Side-chain swaps in a nanobody against an EthD domain protein

The target is an EthD domain-containing protein from the leotiomyceta group of fungi.

Target sequence: MPAGSSSVIYPKGSNFNMDYYLNTHMPLAYKSWNQYGLKSWSVVQFPSDAEYCVQAILEWDTEESCQKALQSAETSTVMGDVKNFSDKSPTFLAGKVVGSS

Starting nanobody (VHH) sequence: QVQLQESGGGLVQAGGSLRLSCTTSGRTDYIAIESWFRQAPGEEREFVGAIPLYDGSTYYADSVKGRFTISRDNAKNTFYLQMNSLKTEDTAVYYCAALRIRRTDDIIDFHQYWGQGTQVTVSS

Predicted structure:
Amino acid sequence: MPAGSSSVIYPKGSNFNMDYYLNTHMPLAYKSWNQYGLKSWSVVQFPSDAEYCVQAILEWDTEESCQKALQSAETSTVMGDVKNFSDKSPTFLAGKVVGSS
Amino acid sequence: QVQLQESGGGLVQAGGSLRLSCTTSGRTDYIAIESWFRQAPGEEREFVGAIPLYDGSTYYADSVKGRFTISRDNAKNTFYLQMNSLKTEDTAVYYCAALRIRRTDDIIDFHQYWGQGTQVTVSS
């Protein structure tokens, strides 16, 4: 079964608190979803004039691991925390890994 | 497009009980999880508990386990927070929320809808 990978992308113009995101939100997301197969996260910050300001990259045991996590009650905790660091909702893109180095 | 309305807040003495209600309306398709949050003055909004619609199991923050209970009345599109053994630390504005999850191919849209909040004040 191929590994899963997902991106959580925040649009340009978000009033975004990166310190809270890195030190509080992403650890919360890991704690919430690790039981469902979330393996790791990383965060990309884009230049201020880009179309998107922040991307979280999530690696999962499988694509199904991601789907199970997203339907869990813990997802309410993760998504409910968004207003503490962003005034805009993210877009979530989910996929499977089809190649790597 | 999802409206949530809380009711049942008020003033209660420590050790007392209170039941909050949240009625959902509008485009309620794809609502996957209904939940309660609270926010004390000067604090971040914190998770209280949730009930996923697909299996009805409940989850709670450690600070309220054993004292708070979430339930749902499907016929009324209403879910509840029963708060027992209230402490002054439970004083907050309580918000209900609904998480809508819509999948289009590999894009998954999350939208958390919030109620306007209801004040709960626990006096000593």
């Amino acid at each position: 079964m191929p590994a899963g990978s997902s991106s959580v992308i925040y649009p340009k113009g978000s009033n975004f608190n990166m310190d809270y995101y890195l030190n509080t939100h992403m650890p919360l997301a890991y704690k919430s979803w690790n039981q469902y197969g979330l393996k790791s996260w990383s965060v990309v910050q884009f230049p201020s004039d880009a179309e998107y300001c922040v991307q979280a990259i999530l690696e999962w045991d499988t694509e199904e691991s991601c789907q199970k996590a997203l339907q869990s009650a813990e997802t309410s905790t993760v998504m409910g925390d968004v207003k503490n660091f962003s005034d805009k909702s993210p877009t979530f893109l989910a996929g499977k890994v089809v190649g790597s180095s | 497009q999802v409206q949530l309305q809380e009711s049942g807040g008020g003033l209660v003495q420590a050790g007392g009980s209170l039941r909050l209600s949240c009625t959902t309306s509008g485009r309620t398709d794809y609502i996957a999880i209904e939940s309660w949050f609270r926010q004390a003055p000067g604090e971040e909004r914190e998770f209280v508990g949730a009930i996923p619609l697909y299996d009805g199991s409940t989850y709670y923050a450690d600070s309220v386990k054993g004292r708070f209970t979430i339930s749902r009345d499907n016929a009324k599109n209403t879910f509840y927070l029963q708060m027992n053994s209230l402490k002054t630390e439970d004083t907050a504005v309580y918000y209900c929320a609904a998480l809508r999850i819509r999948r289009t191919d590999d894009i998954i849209d999350f939208h958390q809808y919030w109620g306007q909040g209801t004040q709960v004040t626990v006096s000593s």

The site is a mostly helical stretch of the target, E63 to N84, together with a strand, F92 to G95. Numbering is sequential along each chain and follows no antibody scheme. Every structure here is predicted, and every binding outcome is computed from those structures rather than measured. Each step makes one or more swaps in the template, meaning the best binder so far.

If you tried P52W in the binder, what would you anticipate for binding? A predicted decline. P52 in CDR2 rests against target A73, and with tryptophan the binder has no reliable placement. The large ring probably lacks room there.

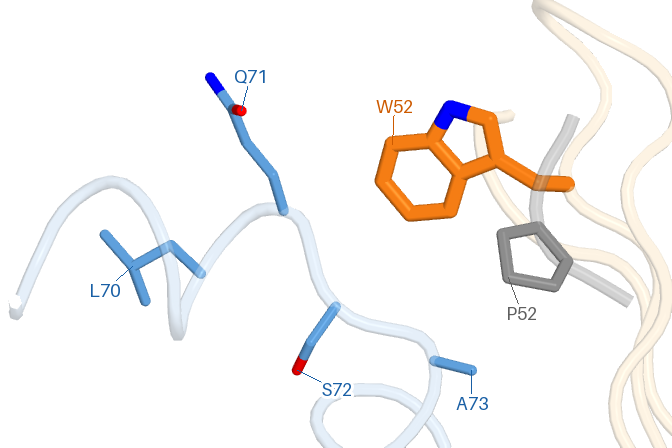
P52W near target L70, Q71, S72 and A73, with the old side chain gray, the new one orange and target residues blue. Each close-up shows one of several predicted models, with close polar atoms joined by dashes; a bond that most other predictions lack is treated as absent in the text.

Is it correct to say that D106A outperforms the template? Yes, it is predicted to bind better, and it becomes the template. This CDR3 position keeps its backbone-to-backbone hydrogen bond with target A94, while binder F110 loses contact with target T75. Those contacts do not explain the gain, though removing a negative charge near target E63 may help.

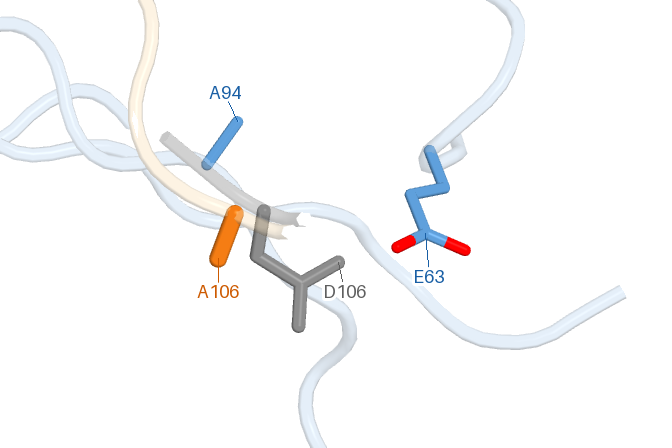
D106A beside target E63 and A94.

Does I33M show enhanced affinity over the template? No, predicted affinity is diminished. I33 in CDR1 only grazes target Q71, S72, T75 and S76, yet methionine leaves the binding arrangement uncertain. A longer, unbranched chain may fit this space poorly.

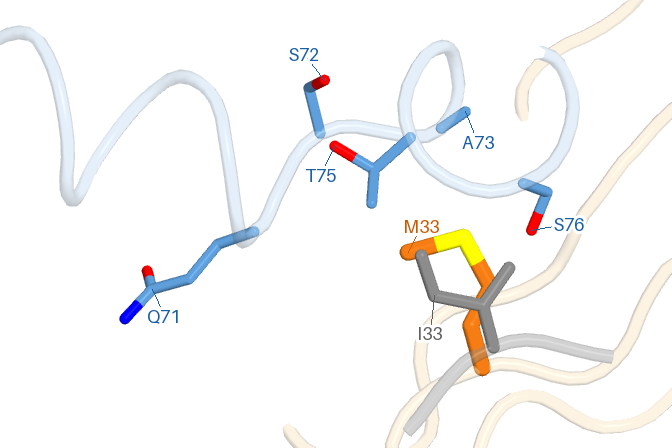
I33M with target Q71, S72, A73, T75 and S76.

What would you expect from L99F? A decline in modelled binding. L99 in CDR3 lies against target T75 and M79, whereas phenylalanine meets S76 and M79. Elsewhere, binder R103 and I108 gain contacts and binder R45 leaves target K83, suggesting that the ring shifts the fit.

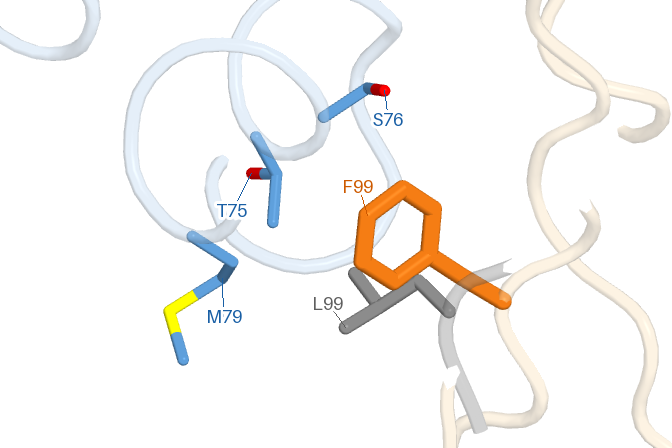
L99F beside target T75, S76 and M79.

Is it fair to say that H111S outperforms the template? No, predicted binding is on par, and the swap is not kept. Neither residue at this CDR3 position touches the target consistently, which probably explains the tolerance.

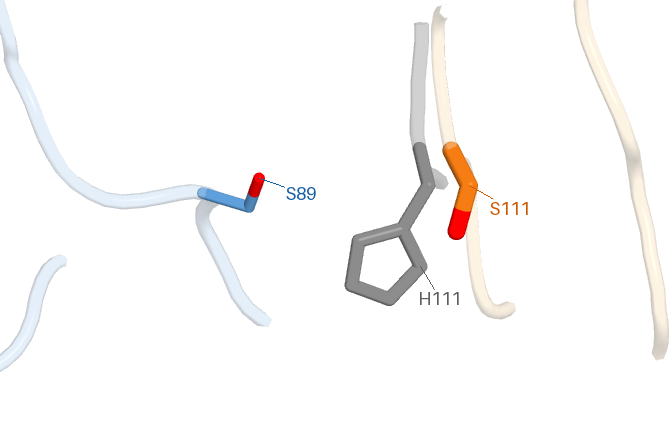
H111S with target S89.

Does S35L/R103S enhance affinity? No, predicted affinity is greatly diminished. In the template, S35 in CDR1 hydrogen-bonds to target S76, and R103 in CDR3 brushes target Q67 and L70. The variant cannot be placed with confidence. Leucine cannot make that hydrogen bond and may crowd the helix, but this step does not separate the swaps.

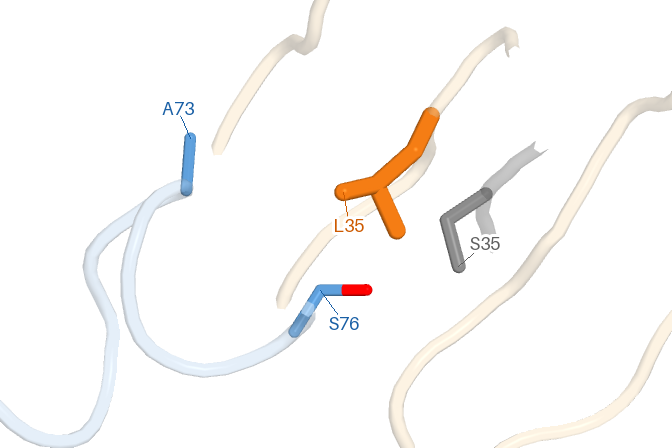
S35L near target A73 and S76.

If you tried I33Q, what outcome would you anticipate? A predicted decline. Where isoleucine makes only light contact, glutamine presses on target A73 and S76 and hydrogen-bonds to S76 and the S72 backbone. Binder S35, however, loses its bond to target S76. The new bonds may not repay the cost of taking a polar amide out of water.

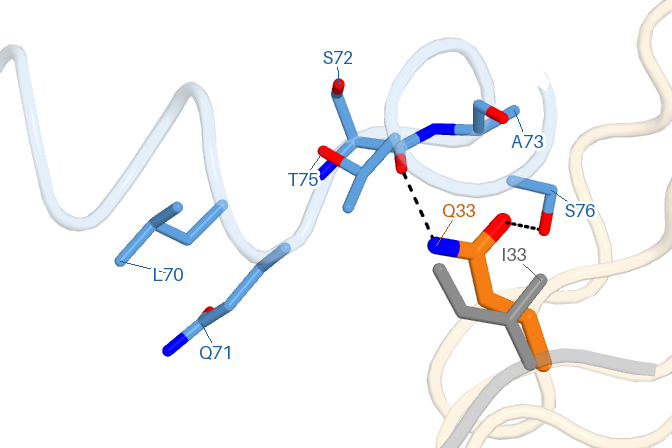
I33Q among target L70, Q71, S72, A73, T75 and S76.

Is it correct that Q112F outperforms the template? Yes, modelled binding improves, and the swap is carried forward. Q112 in CDR3 hardly reaches target S76 and G80, while phenylalanine settles against both and against M79. Glycine has no side chain, so target G80 plausibly leaves a flat patch for the ring. The gain comes although binder S35, F37 and F47 each give up an interaction.

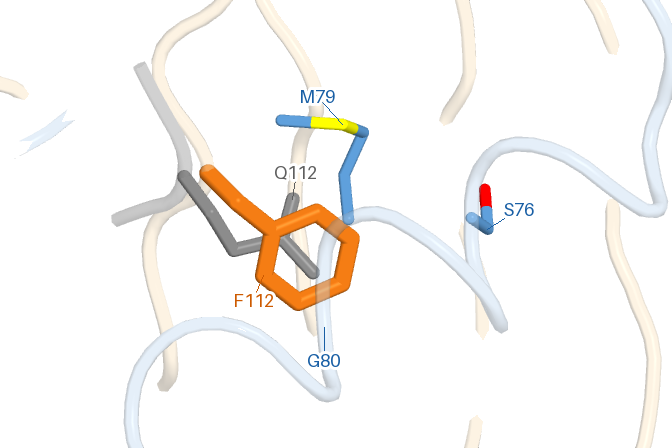
Q112F beside target S76, M79 and G80.

Does R103T/F112M show enhanced affinity? No, computed affinity is comparable, and the template stays. Threonine loses the hydrogen bond from R103 to target Q67, and methionine keeps only target M79 among the ring's partners. New packing by binder I33, F37 and F47 along the helix may compensate.

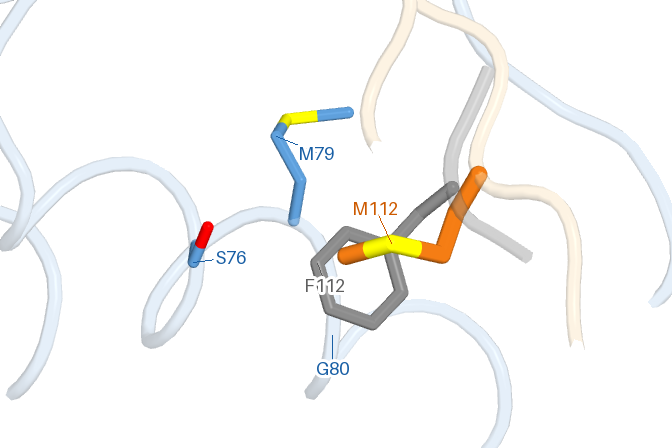
F112M beside target S76, M79 and G80.

What would you anticipate from I33V? A decline in predicted binding. Valine, one carbon smaller, skims target Q71, S72, A73 and S76 just as isoleucine does, and binder A50, P52 and Y59 even gain contacts. The contacts leave this result unexplained.

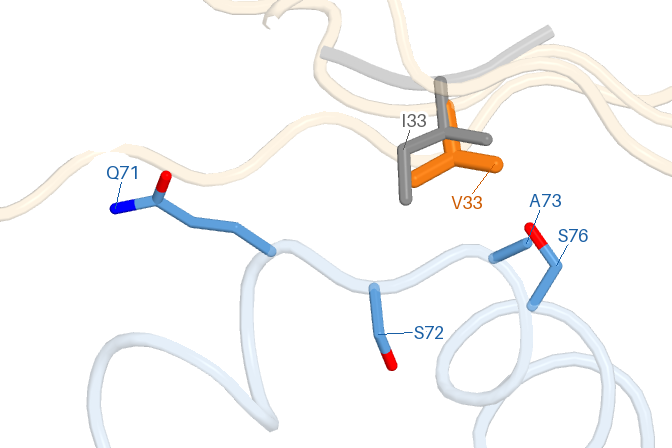
I33V with target Q71, S72, A73 and S76.

Would you say that S35F outperforms the template? No, it is predicted to underperform by a wide margin. S35 now touches target S76 only lightly, and phenylalanine yields no dependable model of the complex. The gap beside the helix is probably too narrow for a ring.

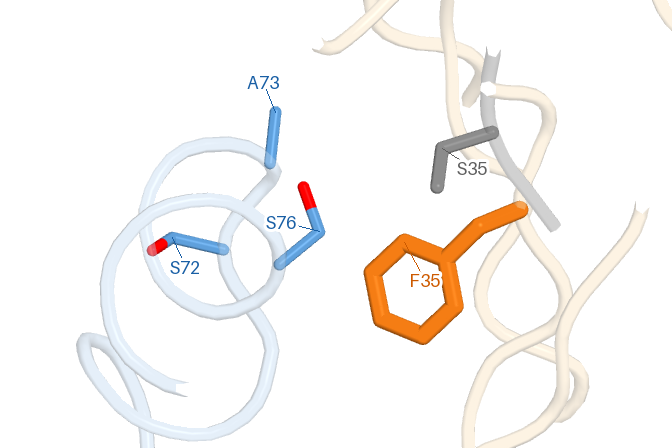
S35F near target S72, A73 and S76.

Does S35A enhance affinity? No, computed affinity is diminished. Alanine keeps the faint contact with target S76, and binder F37, P52 and Y59 gain packing. Crowding is unlikely with a smaller residue, so the serine hydroxyl may contribute something the template's contacts do not show.

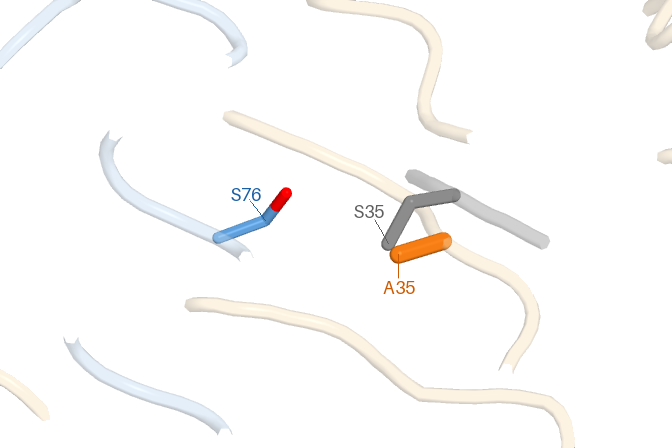
S35A beside target S76.

If you tried F110W, what would you expect? A predicted decline. F110 in CDR3 nestles among target L70, M79 and F92, a hydrophobic patch spanning helix and strand. Tryptophan keeps M79 and F92 but loses L70, and binder F112 comes off target S76. The larger ring seems to match this patch less well.

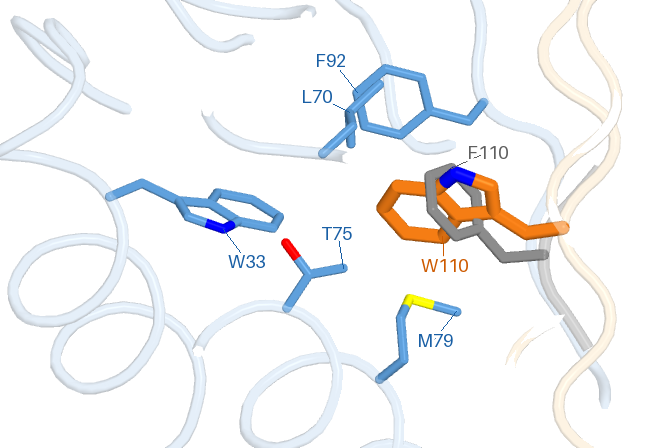
F110W among target W33, L70, T75, M79 and F92.

Is it correct to say that R103S/A106I outperforms the template? No, it underperforms in the prediction. Serine scarcely reaches target Q67, to which arginine hydrogen-bonds, while isoleucine keeps the backbone bond with target A94. Binder I108 gains contact with target L70. The lost bond, the added bulk or both could be responsible.

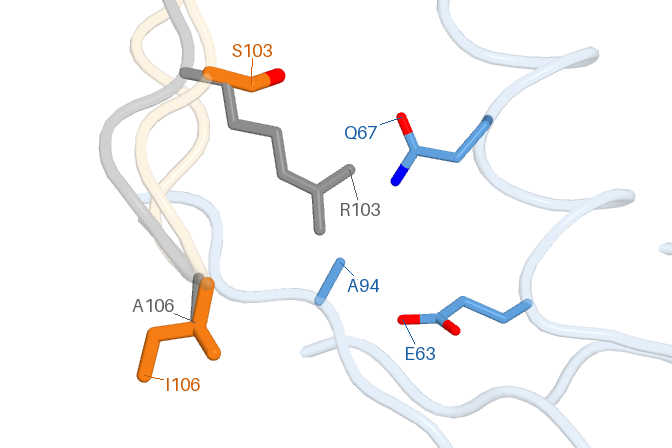
R103S/A106I with target E63, Q67 and A94.

Does A106L show enhanced affinity? No, modelled affinity is diminished. The backbone bond with target A94 persists and binder P52 gains contact with target A73, so the contacts offer no clear cause. Leucine finds no packing partner and may simply add exposed hydrophobic surface.

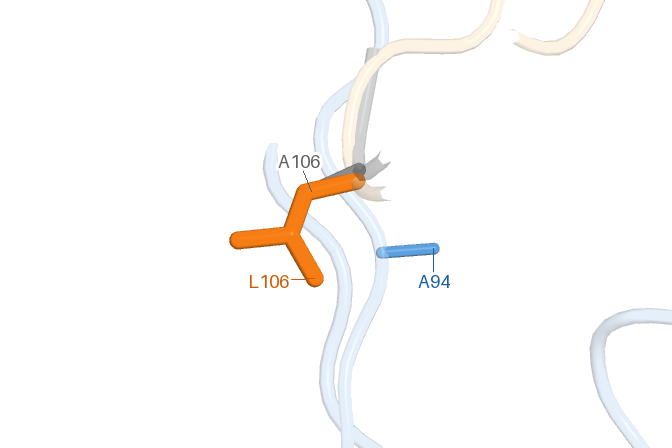
A106L beside target A94.

What outcome would you anticipate for S35R/A106Q? A steep predicted decline. In the template, S35 grazes target S76 and A106 pairs with the backbone of target A94, but the variant has no trustworthy placement. Crowding at binder position 35 would agree with the S35F result, although neither swap is tested alone.

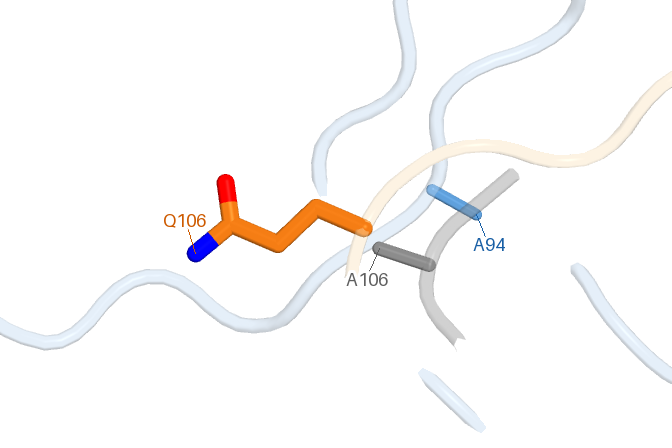
A106Q beside target A94.

Is it correct that P52A/Y54I outperforms the template? Yes, predicted binding is far better, and both CDR2 swaps are kept. P52 has no consistent contact in the template, whereas alanine sits against target S72 and A73. Position 54 only brushes target Q71 before and after. Binder I33 now closes onto target Q71, S72 and T75, and binder R45 moves away from the like charge of target K83, though binder R103 loses target Q67 and binder W114 loses target G80. Replacing a rigid proline and a bulky tyrosine may let the loops seat more snugly, but the credit belongs to the pair.

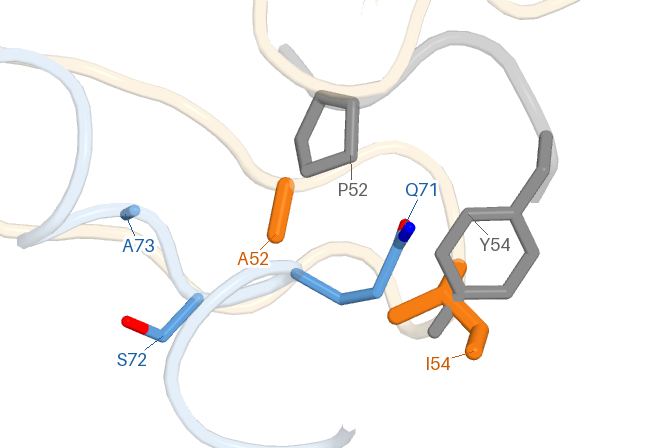
P52A/Y54I with target Q71, S72 and A73.

Does L99F enhance affinity in this template? No, predicted affinity is greatly diminished. Leucine contacts target T75 and M79, while phenylalanine keeps only M79, and binder F37 gains contact with target G80. Both steps with this swap lose its T75 contact, suggesting that leucine's shape suits the helix better.

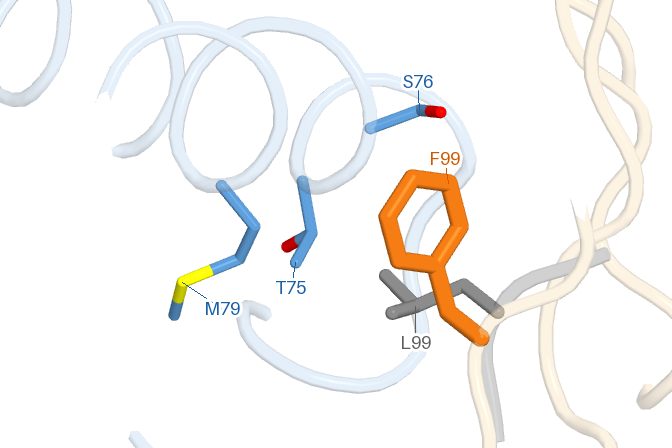
L99F with target T75, S76 and M79.

The best design overall carries P52A/Y54I/D106A/Q112F. Its interface is modelled with confidence, and it is predicted to bind far better than the start.

Final sequence: QVQLQESGGGLVQAGGSLRLSCTTSGRTDYIAIESWFRQAPGEEREFVGAIALIDGSTYYADSVKGRFTISRDNAKNTFYLQMNSLKTEDTAVYYCAALRIRRTDAIIDFHFYWGQGTQVTVSS

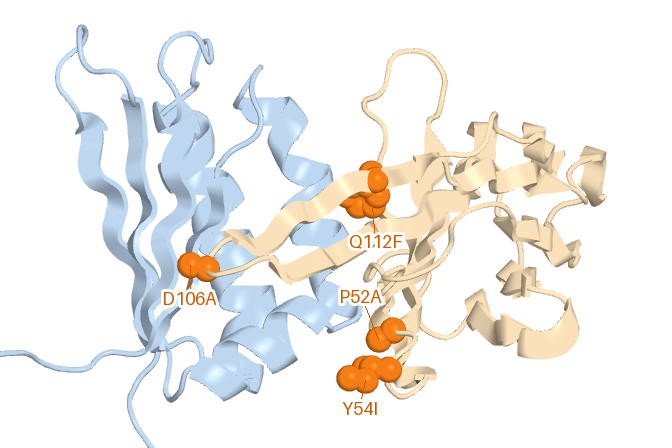
The final complex, with the target pale blue, the binder pale orange and side chains that differ from the start as orange spheres.

For this target, the predictions favor a hydrophobic CDR3 face gathered around target M79. Binder L99 also reaches target T75, F110 spans target L70 and F92, and F112 covers target S76 and G80. Leucine is preferred to phenylalanine at 99, and phenylalanine to tryptophan at 110. Position 112 favors phenylalanine over glutamine, and methionine may also serve. Binder A106 and I108 hold the target strand through backbone bonds to A94 and F92, with alanine preferred to aspartate or leucine at 106. Binder R103 ends in a salt bridge with target E63, though its value is never isolated.

Along the helix, the predictions favor keeping binder I33 and S35 and pairing A52 with I54, while binder F47, A50 and Y59 add packing between target A73 and T77. They argue against large side chains at binder positions 35 and 52, and against adding bulk or polar groups simply to gain contacts, since a close match in shape appears to matter more.